# Reading a minibinder interface on a STAS domain protein

The target is a STAS domain-containing protein from Myxococcota: MQIGSKGEALVISGPIDESSRLLELLDRSRDGRLVLDLGGVTFINSLGVRDWIRMQAAAQRAGIAIELHRVAEPVIHQLNMIIATRGARVASFFAPYACDRCGREDSLLIDAIAHARALAQLSPPTMPCAECGADMAFNDFPERYFSFLSV

The starting design is a 66-residue minibinder: MRIEDAKTLAEAYEYAQAFDRKFAEIFNNIPPLEEDPGYARRIDAEFWQGIKDIRRRLRELRRAAA

The predicted pose of the binder on its target:
Amino acid sequence: MQIGSKGEALVISGPIDESSRLLELLDRSRDGRLVLDLGGVTFINSLGVRDWIRMQAAAQRAGIAIELHRVAEPVIHQLNMIIATRGARVASFFAPYACDRCGREDSLLIDAIAHARALAQLSPPTMPCAECGADMAFNDFPERYFSFLSV
Amino acid sequence: MRIEDAKTLAEAYEYAQAFDRKFAEIFNNIPPLEEDPGYARRIDAEFWQGIKDIRRRLRELRRAAA
């Protein structure tokens, strides 16, 4: 796991695993907020998930609000599978899209705040294919992929 | 059932739900590293391959319905 900075956000990249020491990120909070950009997260394993849960619990005890931006798909799958990983506000996240006309596949950024109403209705935003301009299909099940947005 | 046996979007969704329940249980019961140092890596590889397979089948079913 590598840690950078961009504005108020800590930019996390690479794998989240047994070596990541996620609890230490809380020491970098500012004014009771920890803002994480997770777009560079390539992988999260079961041991990384355990450390994530510990970080969430410690943040709650310390009164630190965690905000997640640009959440990569590996992390979204964990939020959906394991309720104990939830607790941070997700402002934006990547989601799988596929063009059934030309075969292009993309992981595209969804602004969870701007699309909150549509996402609550399990209606993924329309995304034009960058290659051919056709409307891309959401390449997962909305009932499954958006479940982390529910309490 | 295997994901390639799903002939409808509803069957693929049922598979995906069962897949998620299976791996949620596995991830909640990872043994200590010293008992099986490679277990987590093998399970994570199986998980991500399964995600890839589900998405491939979902696309096939959408295209067949078009």

The binder has two helices joined by a loop. They lie across a site that mixes hydrophobic target residues (F43, M81, F141) with polar H77, basic R144 and acidic E73, D100 and D140. All structures and binding effects here are computed, so however plausible they look, they remain unmeasured predictions.

Each mutant is made from, and compared with, the working design, meaning the best so far. Mutations always refer to the binder.

## 1. F19Y and D20L

Q: In helix 1, F19 grazes target R144, while D20 forms a salt bridge with it and rests on target M81. True or false: F19Y with D20L changes binding very little.

A: False; predicted binding deteriorates sharply. Y19 has no lasting contact, and L20 lies against target R144 without balancing its charge. The lost salt bridge is a likely cause, though neither mutation is tested alone.

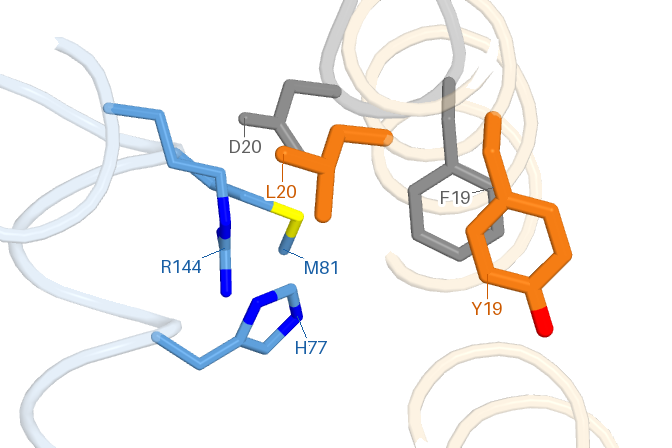
D20L and F19Y, with old side chains in gray, new ones in orange, and target H77, M81 and R144 in blue. Only one of the repeated predictions is pictured each time, with dashes for its possible hydrogen bonds; the text goes by what most predictions agree on, which may be fewer bonds.

## 2. A40G and L58Y

Q: In helix 2, A40 brushes target S46, and L58 sits against target N139, D140 and F141. Does A40G with L58Y help or hurt?

A: It helps, by prediction, and this mutant becomes the working design. Y58 keeps those contacts and adds a hydrogen bond to the backbone of target D140, while G40 only skims target F43. A ring with a hydroxyl plausibly suits this partly polar target loop, but the credit belongs to the pair.

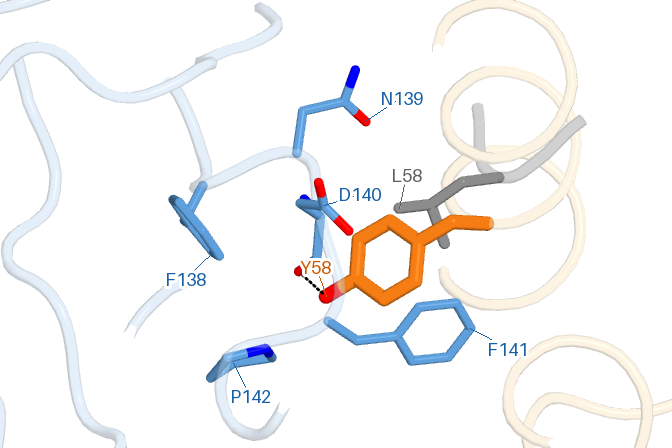
L58Y beside target N139, D140 and F141.

## 3. A24P and R59N

Q: A24 in helix 1 touches target M81. R59 in helix 2 touches target A98, hydrogen-bonds to the C99 backbone and pairs with D100. How would you characterise the outcome of A24P with R59N?

A: Impaired binding is predicted. P24 still meets target M81, while N59 trades the arginine's partners for target N139. Proline may strain the helix, and the lost polar contacts may add to the cost.

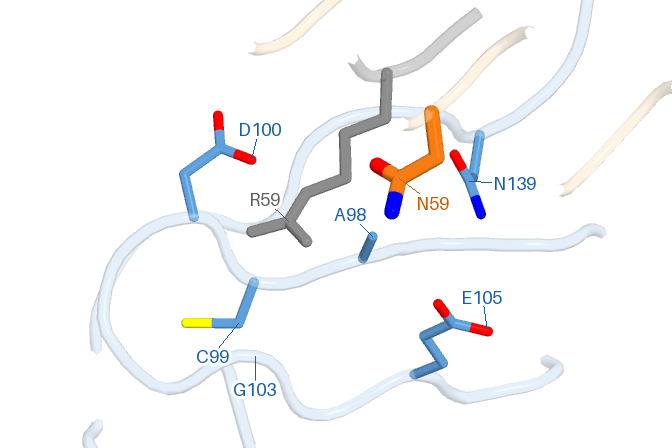
R59N beside target A98, C99, D100 and N139.

## 4. I30P

Q: I30, in the binder's loop, rests on target S46. True or false: I30P makes little difference to binding.

A: False; predicted binding improves, and I30P joins the working design. P30 touches the same serine, so contacts do not explain the gain. Proline restricts the backbone and may steady the loop in a useful shape.

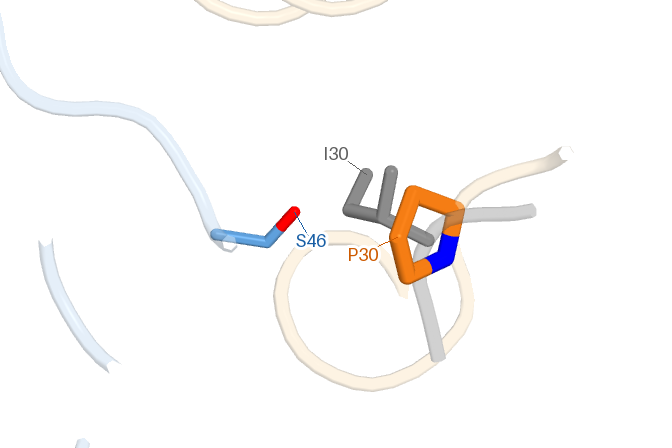
I30P beside target S46.

## 5. R41H

Q: R41 in helix 2 leans on target F43. Does R41H help or hurt?

A: Neither, in the model, so R41 stays. H41 also meets target F43, which suggests that either side chain can supply this contact.

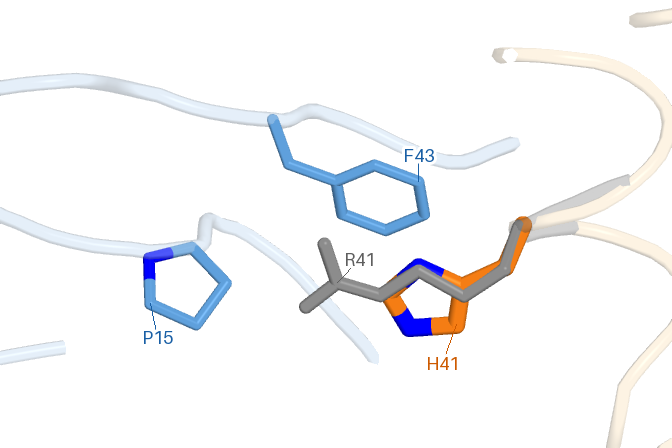
R41H with target P15 and F43.

## 6. L33R and R59H

Q: The binder's loop residue L33 touches target E18, while its R59 bonds to the target's C99 backbone and D100 side chain. What is the binding outcome of L33R with R59H?

A: Predicted binding is essentially unchanged, and neither mutation is kept. R33 finds no stable partner, and H59 rests on target D100 without a salt bridge. The original contacts seem dispensable, although new packing by binder F27 and N28 may compensate.

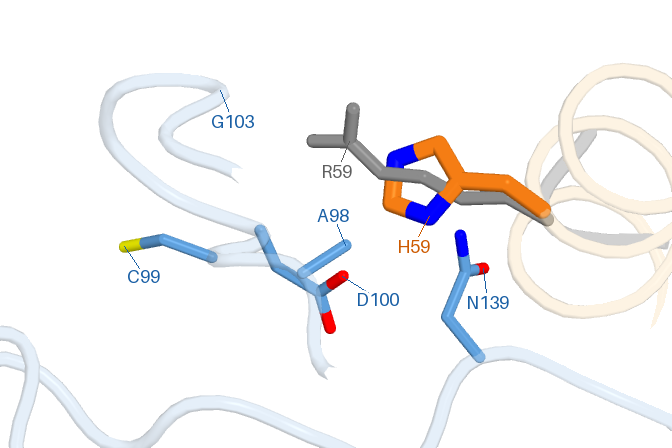
R59H near target C99 and D100.

## 7. D44E and R55E

Q: In helix 2, D44 touches target F43. Binder R55 forms salt bridges with target E73 and D140, hydrogen-bonds to H77 and lies against P96 and N139. True or false: D44E with R55E changes binding very little.

A: True, as computed, and the working design stands. E44 still touches target F43, while E55 keeps target P96 but brings negative charge close to E73 and D140. That would ordinarily be unfavourable, and the contacts do not explain why it is tolerated.

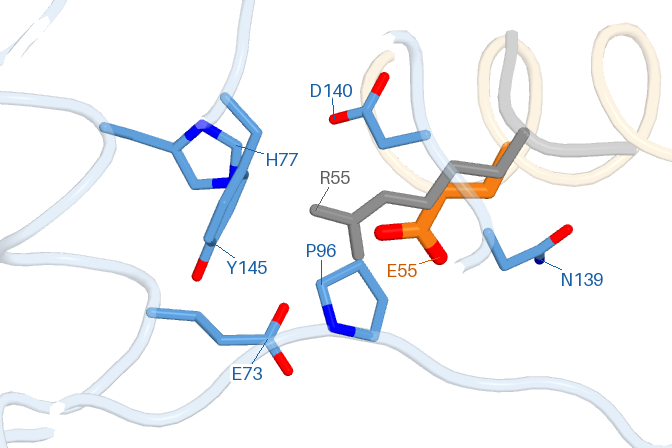
R55E among target E73, H77, P96 and D140.

## 8. D20E and F47Y

Q: Binder D20 pairs with target R144, and F47 in helix 2 covers target H77 and M81. Is D20E with F47Y a help or a hindrance?

A: Neither, by prediction, so the pair is set aside. E20 preserves the salt bridge. Y47 hydrogen-bonds to target H77 and R144 but leaves M81, and binder R55 loses its bond to target H77. Gains and losses may cancel.

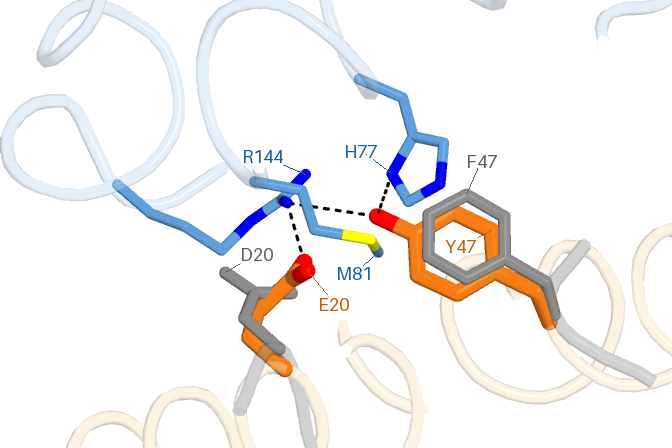
F47Y and D20E with target H77, M81 and R144.

## 9. F19N and R55H

Q: Binder F19 lightly touches target R144, and binder R55 links target E73, H77 and D140. How does binding fare with F19N and R55H?

A: It is predicted to weaken. N19 makes no steady contact. H55 hydrogen-bonds to target D140 and keeps the packing, but the salt bridges and the bond to target H77 go. Histidine may be too short to span these residues, though F19N could also contribute.

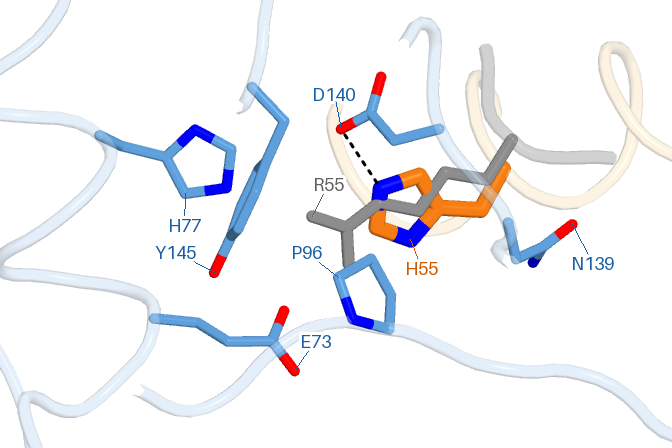
R55H among target E73, H77, N139 and D140.

## 10. Y58W

Q: Binder Y58 lies along target N139, D140 and F141 and bonds to the D140 backbone. True or false: Y58W leaves binding much as it is.

A: False; modelled binding deteriorates. W58 also reaches target F138 but lacks the hydrogen bond, and binder R59 shifts away from target C99 and D100. The larger ring probably fits less well and disturbs its neighbours.

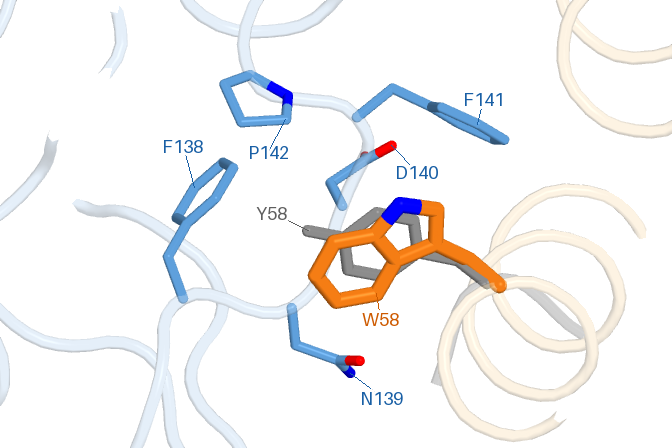
Y58W beside target F138, N139, D140 and F141.

## 11. I51L

Q: I51 in helix 2 presses against target H77. Does I51L help or hurt?

A: It hurts predicted binding. L51 still touches target H77, so the contacts offer no explanation. These side chains differ in branching, which hints that exact shape matters here.

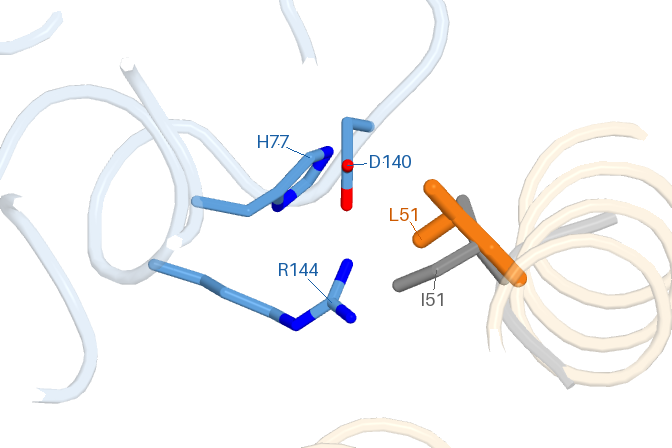
I51L with target H77, D140 and R144.

## 12. G40N and R62Q

Q: In helix 2, G40 skims target F43, and R62 forms a salt bridge with target D100. How would you characterise the effect of G40N with R62Q?

A: Binding is expected to stay about the same, and neither is adopted. N40 settles against target F43 and N45, while Q62 has no lasting partner. The changes may offset each other, or both may matter little.

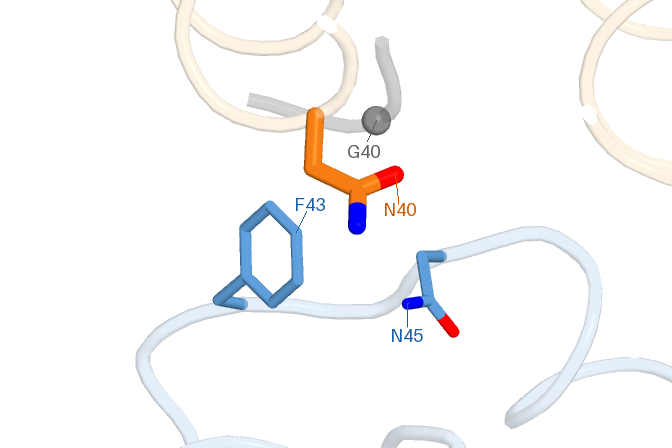
G40N beside target F43 and N45.

## 13. L9Q and R41P

Q: L9 in helix 1 touches target F141, and R41 in helix 2 touches target F43. True or false: L9Q with R41P hardly affects binding.

A: False; computed binding worsens. Q9 only grazes target F141, and both P41 and binder D44 lose target F43. A polar residue beside an aromatic ring, a proline in a helix, or both could be responsible.

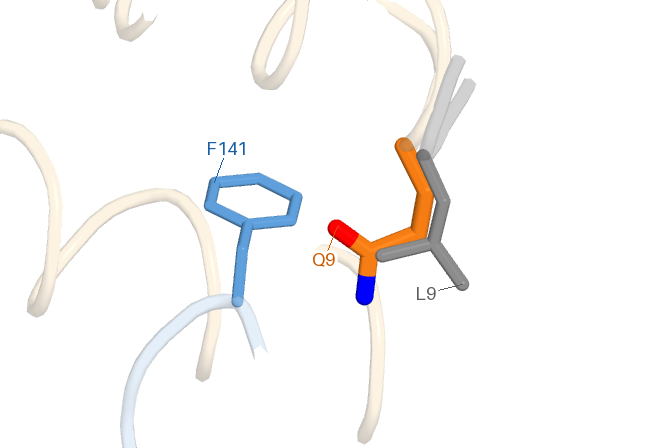
L9Q beside target F141.

## 14. F23Y

Q: F23 in helix 1 makes only glancing contact with target M81. Does F23Y strengthen or weaken binding?

A: Neither is predicted, and F23 stays. Y23 is just as peripheral, so its hydroxyl probably has little to act on.

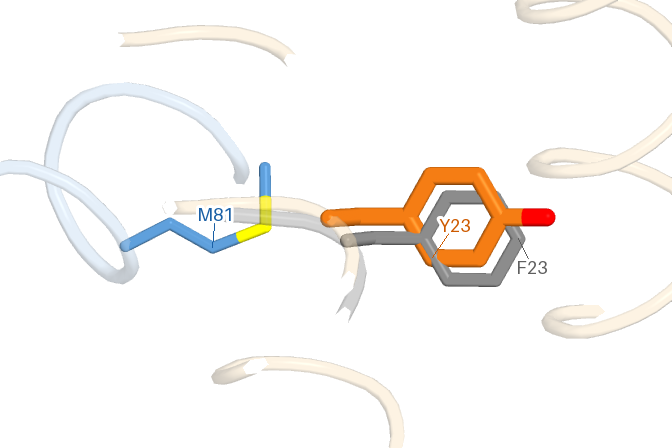
F23Y near target M81.

## 15. D20N and R55I

Q: Binder D20 pairs with target R144, and binder R55 with target E73 and D140. What happens to binding with D20N and R55I?

A: It is impaired in the model. N20 touches target M81 and loses the salt bridge, while I55 scarcely reaches target H77, D140 and R144. Weakening polar contacts on both helices is a plausible cause, but their shares cannot be separated.

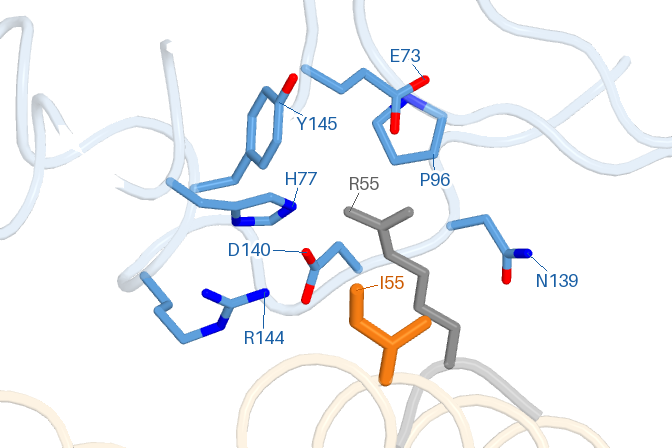
R55I among target E73, H77, D140 and R144.

## 16. F27I and Y58D

Q: F27 in helix 1 rests on target M81, and binder Y58 lines target N139, D140 and F141. True or false: F27I with Y58D changes binding very little.

A: True, by prediction, so the working design is retained. D58 keeps only target F141, while I27 touches target V49 and uses its backbone to hydrogen-bond to target S46. Binder R55 and R59 gain bonds to target N139. These additions may make up for the missing tyrosine.

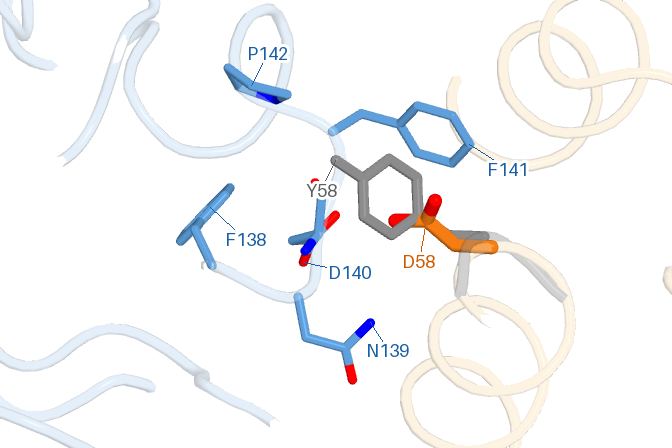
Y58D beside target N139, D140 and F141.

## 17. F27S

Q: The ring of binder F27 lies against target M81. Does F27S help or hurt?

A: Neither, as modelled, and it is not carried forward. S27 merely brushes target S46, suggesting that the ring's contact with the methionine contributes little.

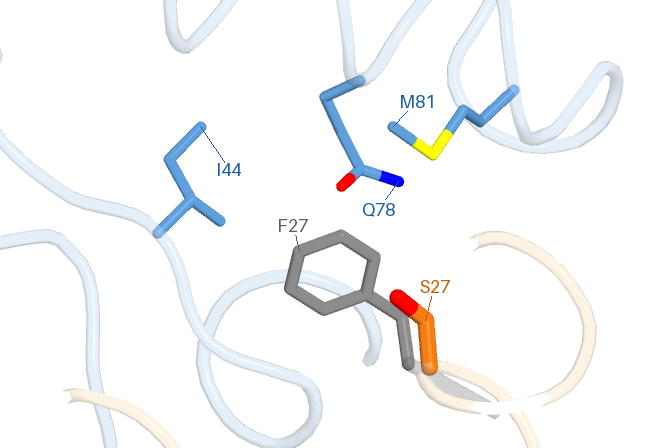
F27S with target I44, Q78 and M81.

## 18. F47L and R55A

Q: Binder F47 covers target H77 and M81, while binder R55 bonds to target E73, H77 and D140. How would you characterise the outcome of F47L with R55A?

A: Severely impaired binding is predicted. L47 keeps only target M81, and A55 hardly reaches target N139. Both positions let go of target H77 and the salt bridges vanish, so the pair probably hollows out the centre of the interface.

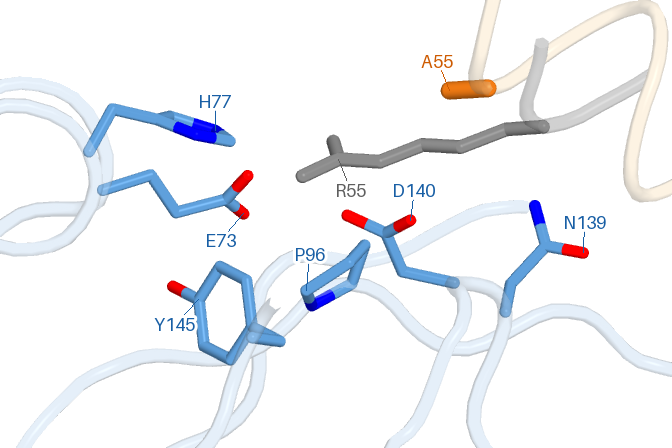
R55A among target E73, H77, N139 and D140.

## 19. D20E and G40S

Q: Binder D20 forms a salt bridge with target R144, and binder G40 grazes target F43. True or false: D20E with G40S has little effect on binding.

A: True, according to the prediction, and neither is kept. E20 holds the salt bridge and adds packing against target M81 and R144, while S40 only skims target F43 and N45. Either acidic side chain seems adequate at position 20.

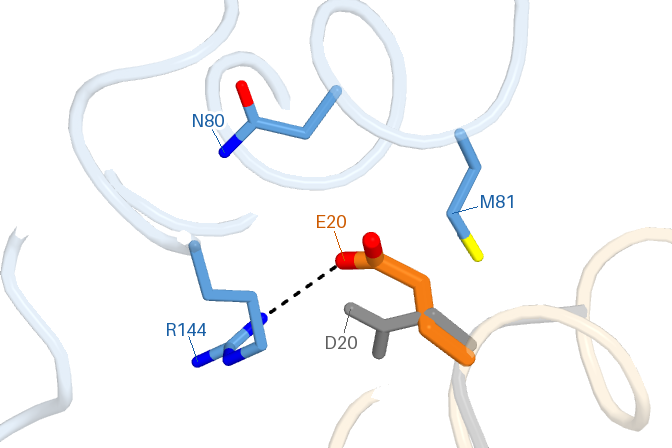
D20E with target N80, M81 and R144.

## The resulting design

The best design is mutant 4, which carries I30P, A40G and L58Y. It is predicted to bind far better than the start, and its interface is modelled with confidence.

Its sequence is: MRIEDAKTLAEAYEYAQAFDRKFAEIFNNPPPLEEDPGYGRRIDAEFWQGIKDIRRRYRELRRAAA

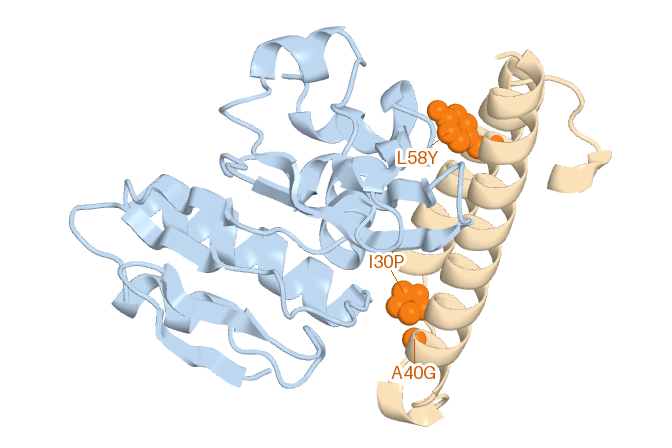
The whole final complex, with the target in pale blue, the binder in pale orange and the side chains changed from the start as orange spheres.

## What this target wants from a binder

At the centre, the predictions favor closely fitted hydrophobic side chains around target H77, supplied by binder F47, W48 and I51. Isoleucine is preferred to leucine at 51, tyrosine is tolerated at 47 alongside D20E, and position 48 is untested. Target F141 gathers another cluster, made of binder L9, A12, Y13, A16, I54 and Y58. Tyrosine at 58 offers both packing and a hydrogen bond to the target backbone, although its gain comes together with A40G, and aspartate is tolerated there with F27I.

Among the polar contacts, the predictions favor an acid at binder position 20, facing target R144, and a long polar side chain at binder position 55. Arginine is the best connected there, yet glutamate holds level when paired with D44E, so positive charge is not shown to be essential. All evidence at these positions comes from double mutants.

In the binder's loop, the predictions favor proline at 30, while binder positions 23, 27, 33, 40 and 62 appear more forgiving. The clearest things to avoid are tryptophan at 58 and leucine at 51. With less certainty, because each comes with another mutation, the predictions also argue against prolines in the helices, glutamine at 9, replacing F19, losing the acid at 20, leucine at 47, and histidine, isoleucine or alanine at 55.